Mutations in a minibinder directed at ephrin type-A receptor 6

The target was the fibronectin type-III domain of human ephrin type-A receptor 6.

Target sequence: APSLIGVVRKDWASQNSIALSWQAPAFSNGAILDYEIKYYEKEHEQLTYSSTRSKAPSVIITGLKPATKYVFHIRVRTATGYSGYSQKFEFETGDE

Starting binder sequence: DSEDDRDEIRSLIRFFERILERRPGIDRERIKRRMLRILEENREIFGMDAFNLANVLELIDDEDQLFAFIEALLEVARDRLRRQQ

The predicted pose of the binder on its target:
């Protein structure tokens, strides 16, 4: 299985969007197909859990609430399966 | 002057709206180059320094992510125009 995604950075945020980046896993058993990014609003995990995919080690997530903390974790997909999820990272959108 | 500032923001909005209306078949690299110029010229509006701008644009490698970024920027521009009303 691929190694876990390590550090995730917030490259930019607006009041409604967050851009994140990370490094590709140090080891994988084949070509990386994409990344799955799961996220939720910190105070409403069970109601707001969502996911998106990106082919690059980066993602832009839109449609977020202003001044709100979100929790993210990421896994990589290869032809042979998924990695485990990264640690959770908390990032906040900008104010209104 | 403040009407010139509003006109610049309206121009940005029109540019982003046109790209989003014409999504199929866009030249992704040409659009990224124009976005780089626009964002460098308007850092005050978008709150993005040159390093973060270059990093975000460099890593975008599919149309869905490019359009998501453009949608995010459009919303920032629209909000800025509303605040200047």
């Amino acid at each position: 299985a691929p190694s876990l995604i390590g550090v995730v950075r917030k490259d930019w945020a607006s009041q409604n969007s967050i851009a994140l980046s990370w490094q590709a896993p140090a080891f994988s058993n084949g070509a990386i197909l994409d990344y799955e990014i799961k996220y939720y609003e910190k105070e409403h995990e069970q109601l707001t859990y969502s996911s998106t995919r990106s082919k690059a080690p980066s993602v832009i997530i839109t449609g977020l609430k202003p001044a709100t903390k979100y929790v993210f974790h990421i896994r990589v997909r290869t032809a042979t399966g998924y990695s485990g999820y990264s640690q959770k990272f908390e990032f906040e959108t900008g104010d209104e | 002057d403040s009407e010139d500032d509003r006109d610049e923001i309206r121009s940005l909005i029109r540019f982003f709206e046109r790209i989003l209306e014409r999504r199929p078949g866009i030249d992704r690299e040409r659009i990224k180059r124009r976005m780089l110029r626009i964002l460098e010229e308007n850092r005050e509006i978008f709150g993005m320094d040159a390093f973060n701008l270059a990093n975000v644009l460099e890593l975008i490698d599919d149309e869905d992510q490019l359009f998501a970024f453009i949608e995010a920027l459009l919303e920032v521009a629209r909000d800025r125009l509303r605040r200047q009303q």

All structures and binding outcomes described here were computed, and none was measured in an experiment.

1. For the variant with valine in place of Phe46, valine in place of Gln65 and leucine in place of Ala72, predicted binding deteriorated sharply relative to the starting design, the first incumbent. Originally, the backbone of Phe46 hydrogen-bonded to target Trp12, Ala72 lay against that ring, and Gln65 bonded to the backbone of target Ile60. No reliable pose emerged, so the loss could not be traced.

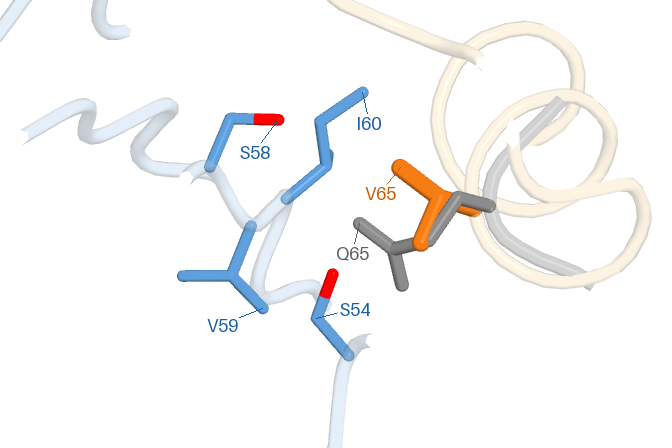
Valine in place of Gln65, overlaid on the earlier pose near target Val59 and Ile60, with the old side chain gray, the new one orange and target residues blue. Each close-up shows one of several predicted models, with close polar atoms joined by dashes; a bond that most other predictions lack is treated as absent in the text.

2. When lysine was introduced in place of Val56, valine in place of Phe69 and histidine in place of Asp79, modelled binding weakened greatly. Lys56 formed a salt bridge with target Asp11, but Val69 lacked the phenylalanine's contact with target Trp12, and His79 traded a hydrogen bond with target Gln15 for one with the backbone of target Glu96. Packing against target Ser58 and Ile60 also thinned, and the new ion pair apparently could not compensate.

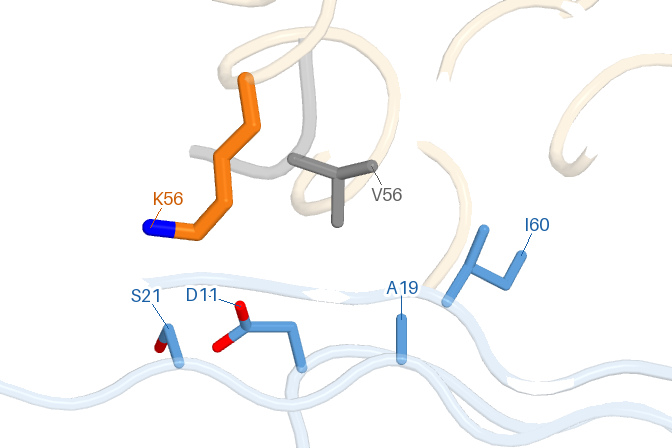
Lysine in place of Val56, with target Asp11, Ala19, Ser21 and Ile60.

3. With glutamine in place of binder Ile60, glutamate in place of Asp62 and histidine in place of Asp79, the predicted strength of binding shrank. Gln60 exchanged nonpolar contact with the target's own Ile60 for a hydrogen bond to target Ser58, Glu62 remained peripheral, and His79 touched target Gln15 without bonding to it. The whole pose shifted, obscuring each mutation's share.

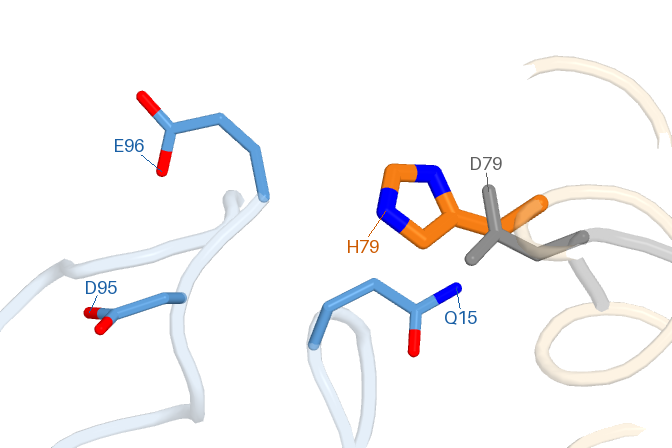
Histidine in place of Asp79, with target Gln15, Asp95 and Glu96.

4. Given tyrosine in place of Phe46, glutamate in place of Asn55 and leucine in place of binder Ile60, computed binding dropped. Tyr46 preserved the backbone bond to target Trp12, but Leu60 lost its hold on target Ile60. Where Asn55 had hydrogen-bonded to target Asp11, Glu55 set one negative charge beside another, a plausible contributor to the decline.

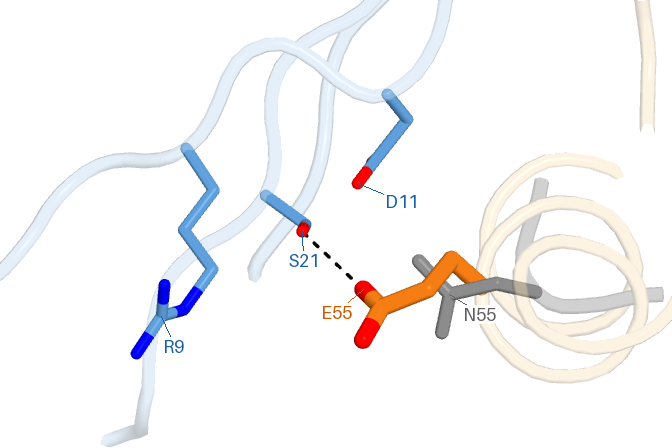
Glutamate in place of Asn55, with target Arg9, Asp11 and Ser21.

5. The predicted effect of serine in place of Asp61 was strongly unfavorable. This loop aspartate had only grazed target Lys55 and Ala56, and serine made no lasting contact. Elsewhere, binder Asn52 left target Asp11 and the two Ile60 residues parted. The small local change did not explain so large a loss, although the loop may have helped to position its neighbors.

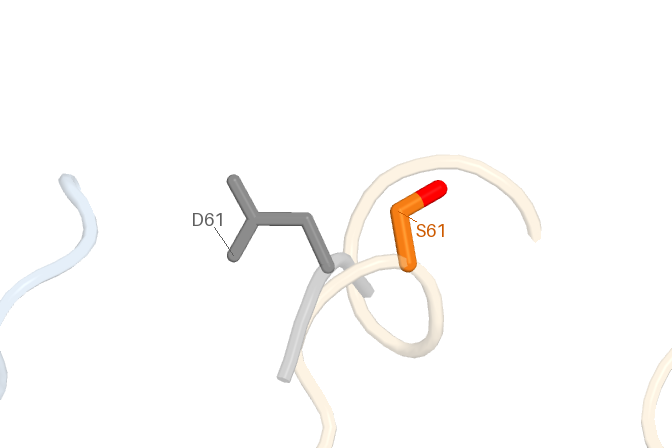
Serine in place of Asp61, with the old binder overlaid on the new pose and no target residue near enough to draw.

6. In the computational screen, phenylalanine in place of Asn52 was predicted to weaken binding considerably. The asparagine, in helix 3, had hydrogen-bonded to the backbone of target Asp11. The ring could only rest against target Asp11 and Trp12, while binder Ile60 and Ala68 lost touch with target Ile60. Its bulk may have altered how the helices sat on the target's strands.

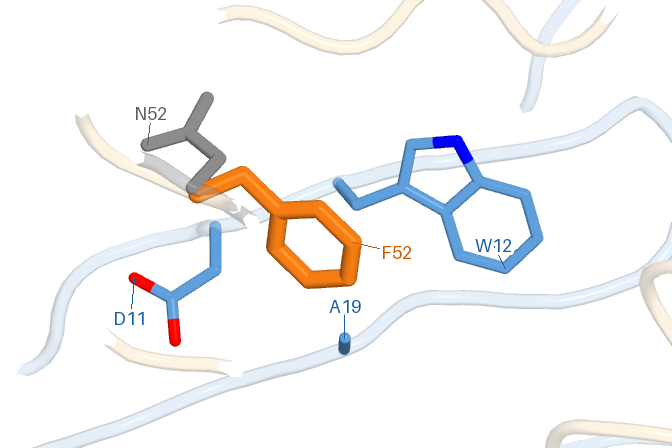
Phenylalanine in place of Asn52, with target Asp11, Trp12 and Ala19.

7. For the variant with histidine in place of Asn55, phenylalanine in place of Ala68 and glutamine in place of Leu73, predicted binding deteriorated severely. The original residues had met target Asp11, Ile60 and Trp12, respectively. Crowding at position 68 and polarity beside the tryptophan were possible causes, but the complex was too uncertain to judge.

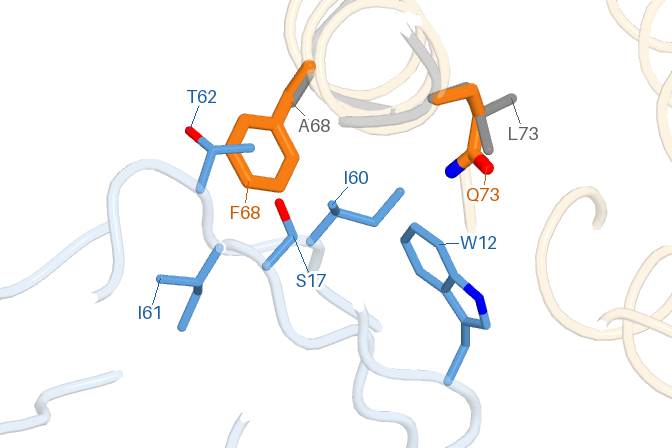
Phenylalanine in place of Ala68 and glutamine in place of Leu73, overlaid on the earlier pose near target Trp12, Ile60 and Thr62.

8. When glutamate was introduced in place of both Asn55 and Ala68, with valine in place of Leu73, modelled binding weakened greatly. Again no dependable pose was found. In the incumbent's arrangement, these mutations would have put acids beside target Asp11 and the nonpolar target Ile60, and shortened a side chain touching target Trp12.

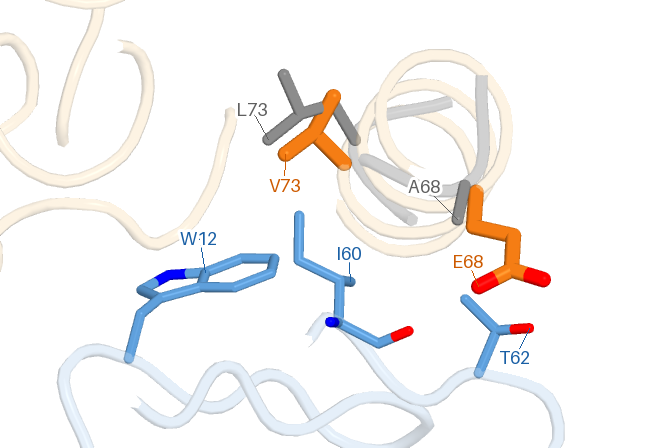
Glutamate in place of Ala68 and valine in place of Leu73, overlaid on the earlier pose near target Trp12, Ile60 and Thr62.

9. With lysine in place of Leu59, the predicted strength of binding grew, and this variant became the incumbent. The leucine, in helix 3, had simply rested on target Ser58. Lysine kept that contact and added a salt bridge to target Asp11 and a hydrogen bond to target Ser21, suggesting that a long, positively charged side chain suited this polar surface. Binder Asp49 gained a hydrogen bond to target Trp12, and Asp62 one to the backbone of target Lys55, while binder Asn52 and Ile60 lost their contacts.

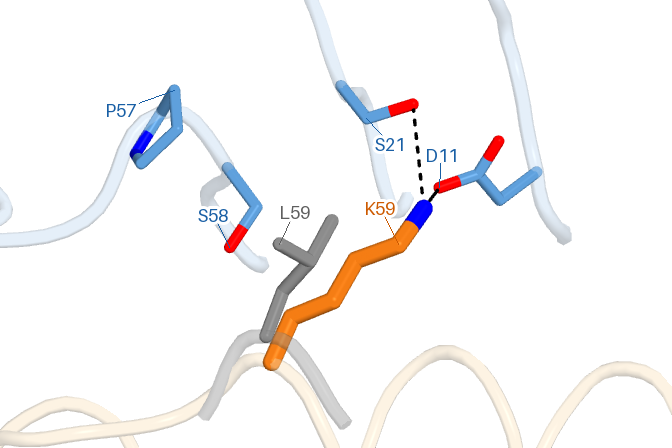
Lysine in place of Leu59, with target Asp11, Ser21 and Ser58.

10. Given serine in place of Asp61, proline in place of Gln65 and lysine in place of Arg83, computed binding dropped steeply, and no credible pose remained. In the incumbent, Asp61 bonded to the backbone of target Ala56 and Gln65 to that of target Ile60, whereas Arg83 scarcely reached the target. Proline could not donate a hydrogen bond and may also have distorted helix 4.

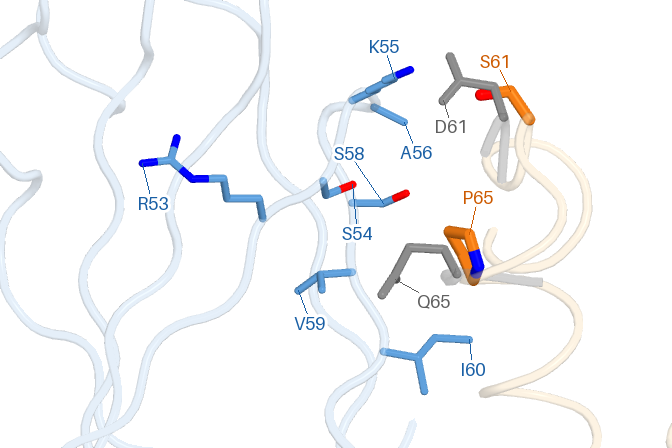
Proline in place of Gln65 and serine in place of Asp61, with target Lys55, Ala56, Val59 and Ile60.

11. The predicted effect of phenylalanine in place of Asp49, aspartate in place of Phe69 and tyrosine in place of Asp79 was strongly unfavorable. Asp49 had hydrogen-bonded to target Trp12, Phe69 had covered target Ile60, and Asp79 had only brushed target Gln15. Losing that bond and placing a charge against isoleucine could both have been costly, but the model could not place the binder with confidence.

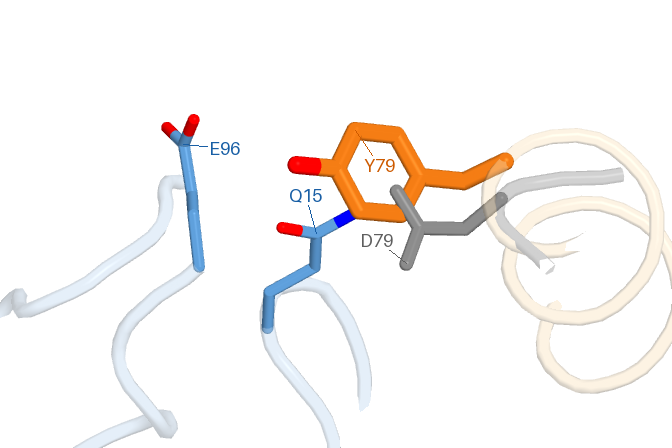
Tyrosine in place of Asp79, overlaid on the earlier pose near target Gln15 and Glu96.

12. In the screen, glutamine in place of Ala68 was predicted to weaken binding. The alanine, in helix 4, had lain against target Ile60, whereas glutamine reached target Thr62 and hydrogen-bonded to it. Since the phenylalanine and glutamate variants had also fared poorly, albeit alongside other mutations, a small side chain seemed to fit best here.

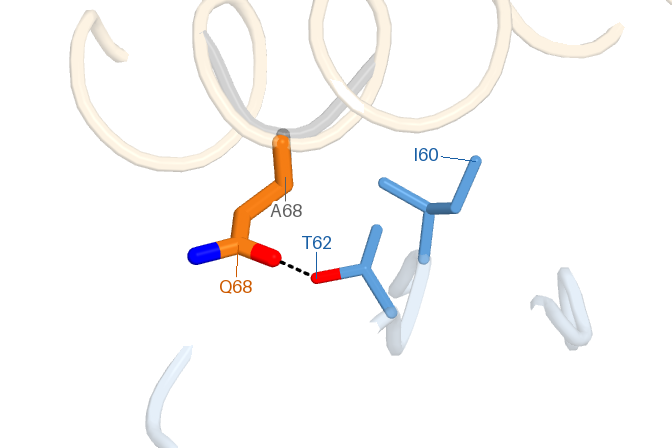
Glutamine in place of Ala68, with target Ile60 and Thr62.

13. For the variant with leucine in place of Phe16, methionine in place of Asp61 and aspartate in place of Glu75, predicted binding improved, and all three mutations joined Lys59 in the new incumbent. Met61 stayed against target Lys55 and Ala56 without the aspartate's backbone hydrogen bond, so an acid appeared dispensable there. Asp75 largely withdrew from target Asn16, and position 16, in helix 1, made no sustained contact before or after. These contacts did not explain the gain, and no single mutation could be credited.

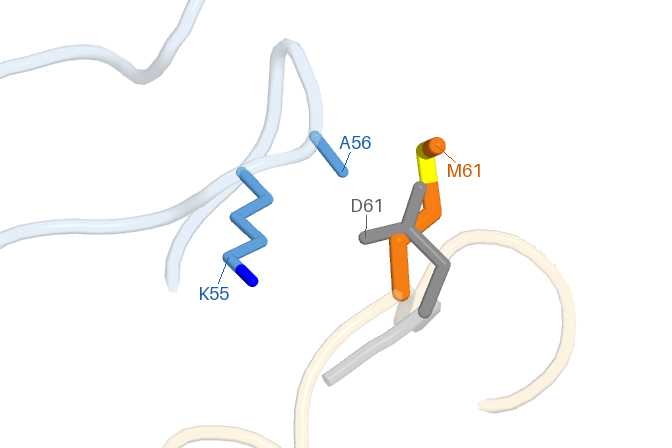
Methionine in place of Asp61, with target Lys55 and Ala56.

14. When isoleucine was introduced in place of Ala72, modelled binding weakened. Alanine had touched target Trp12, and isoleucine additionally reached target Ser17 and Ile60. Although packing on target Ile60 increased, the hydrogen bonds from binder Asp49 to target Trp12 and from Asp79 to target Gln15 disappeared. Extra bulk may have displaced these partners, a reading compatible with the earlier leucine variant.

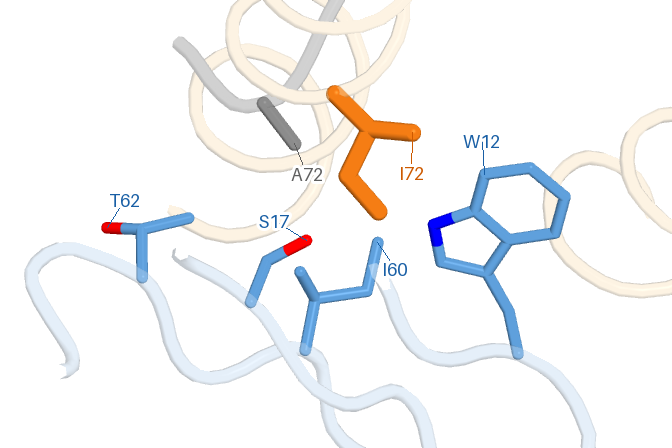
Isoleucine in place of Ala72, with target Trp12, Ser17 and Ile60.

15. With methionine in place of Glu71, arginine in place of Asp75 and threonine in place of Val76, the predicted strength of binding shrank drastically. The first two positions had been marginal, near target Thr62 and Asn16, while Val76 had pressed against target Trp12. A hydroxyl might have suited that ring less well than a methyl group, but no trustworthy pose was available to test the idea.

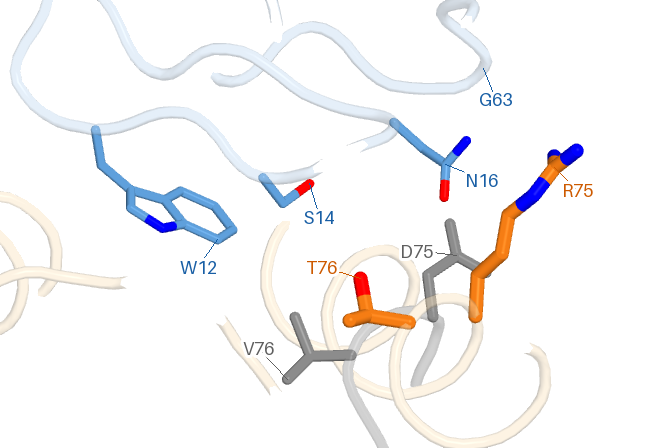
Threonine in place of Val76 and arginine in place of Asp75, with target Trp12, Ser14 and Asn16.

16. Given serine in place of Gln65 alone, computed binding dropped steeply, and the pose became unreliable. The glutamine had lain against target Ser54 and Val59 while hydrogen-bonding to the backbone of target Ile60. Serine was probably too short to do the same. Valine and proline, tried earlier in combinations, likewise lacked both the reach and the side-chain amide.

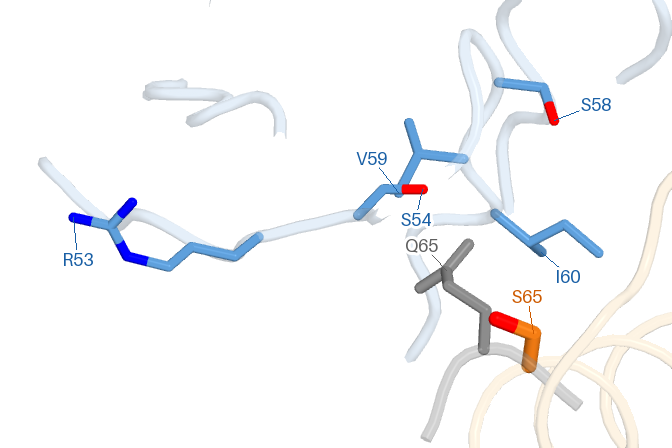
Serine in place of Gln65, with target Ser54, Val59 and Ile60.

17. The predicted effect of glutamate in place of Lys59, leucine in place of Phe69 and phenylalanine in place of Arg83 was strongly unfavorable. Glu59 lost the salt bridge to target Asp11 and only skimmed target Ala56, Pro57 and Ser58. Leu69 still met target Ile60, and Phe83 made no stable contact. Charge reversal was the likeliest cause, though it was not tested alone.

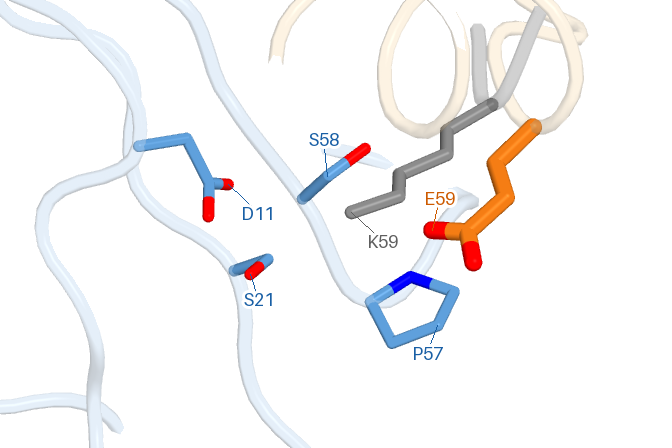
Glutamate in place of Lys59, with target Asp11, Ser21, Pro57 and Ser58.

18. In the screen, isoleucine in place of Leu53, leucine in place of Lys59 and leucine in place of Asp79 were together predicted to weaken binding. Ile53 lost the contact with target Trp12, and Leu79 touched target Gln15 without the former hydrogen bond. Leu59 retained target Ser58, adding a backbone bond, but gave up the salt bridge to target Asp11, consistent with the earlier preference for lysine.

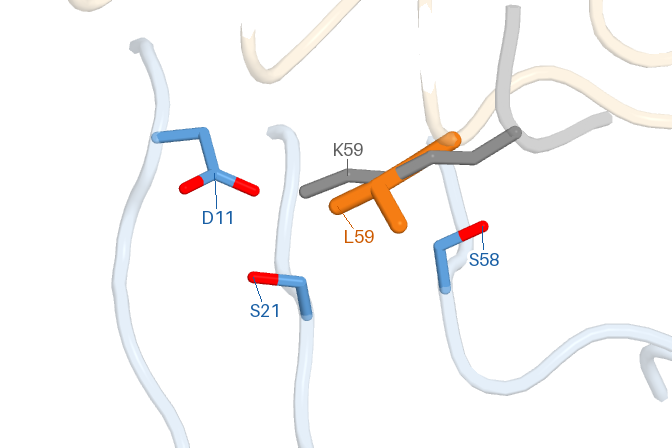
Leucine in place of Lys59, with target Asp11, Ser21 and Ser58.

The best design was variant 13, which carried Leu16, Lys59, Met61 and Asp75. It was predicted to bind far better than the starting design, with a confidently modelled interface.

Final binder sequence: DSEDDRDEIRSLIRFLERILERRPGIDRERIKRRMLRILEENREIFGMDAFNLANVLEKIMDEDQLFAFIEALLDVARDRLRRQQ

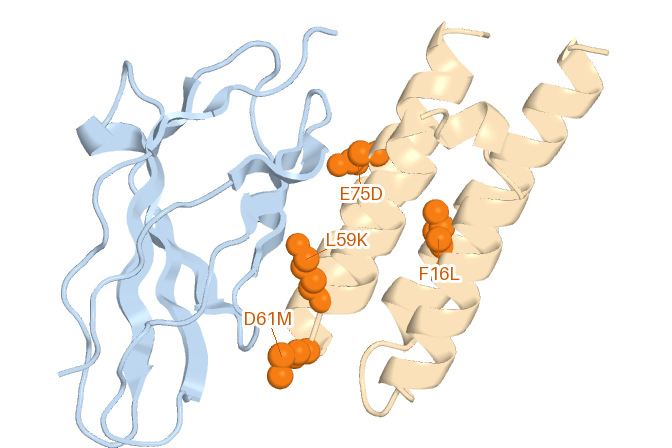
The final complex, with the target pale blue, the binder pale orange and the side chains that differ from the start as orange spheres.

The predictions favored a binder that surrounded target Trp12 with nonpolar Leu53, Ala72 and Val76 and a hydrogen bond from Asp49, while Phe69 covered target Ile60 and Val56 met target Ala19. Single mutations gave the clearest evidence, supporting lysine at binder position 59 to pair with target Asp11, glutamine at 65 to reach the backbone of target Ile60, and small alanines at 68 and 72. At the margins, binder Met61 and Asp62 lay against the target's Lys55 loop and Asp79 bonded to target Gln15, although their individual value was less certain.

The predictions disfavored serine at binder positions 61 and 65, phenylalanine at 52, and larger side chains at 68 and 72. Combined mutations also argued against acids at 55 or 59, near target Asp11, and against replacing Phe69. An added hydrogen bond or broader packing did not by itself improve predicted binding when it came at the expense of existing contacts.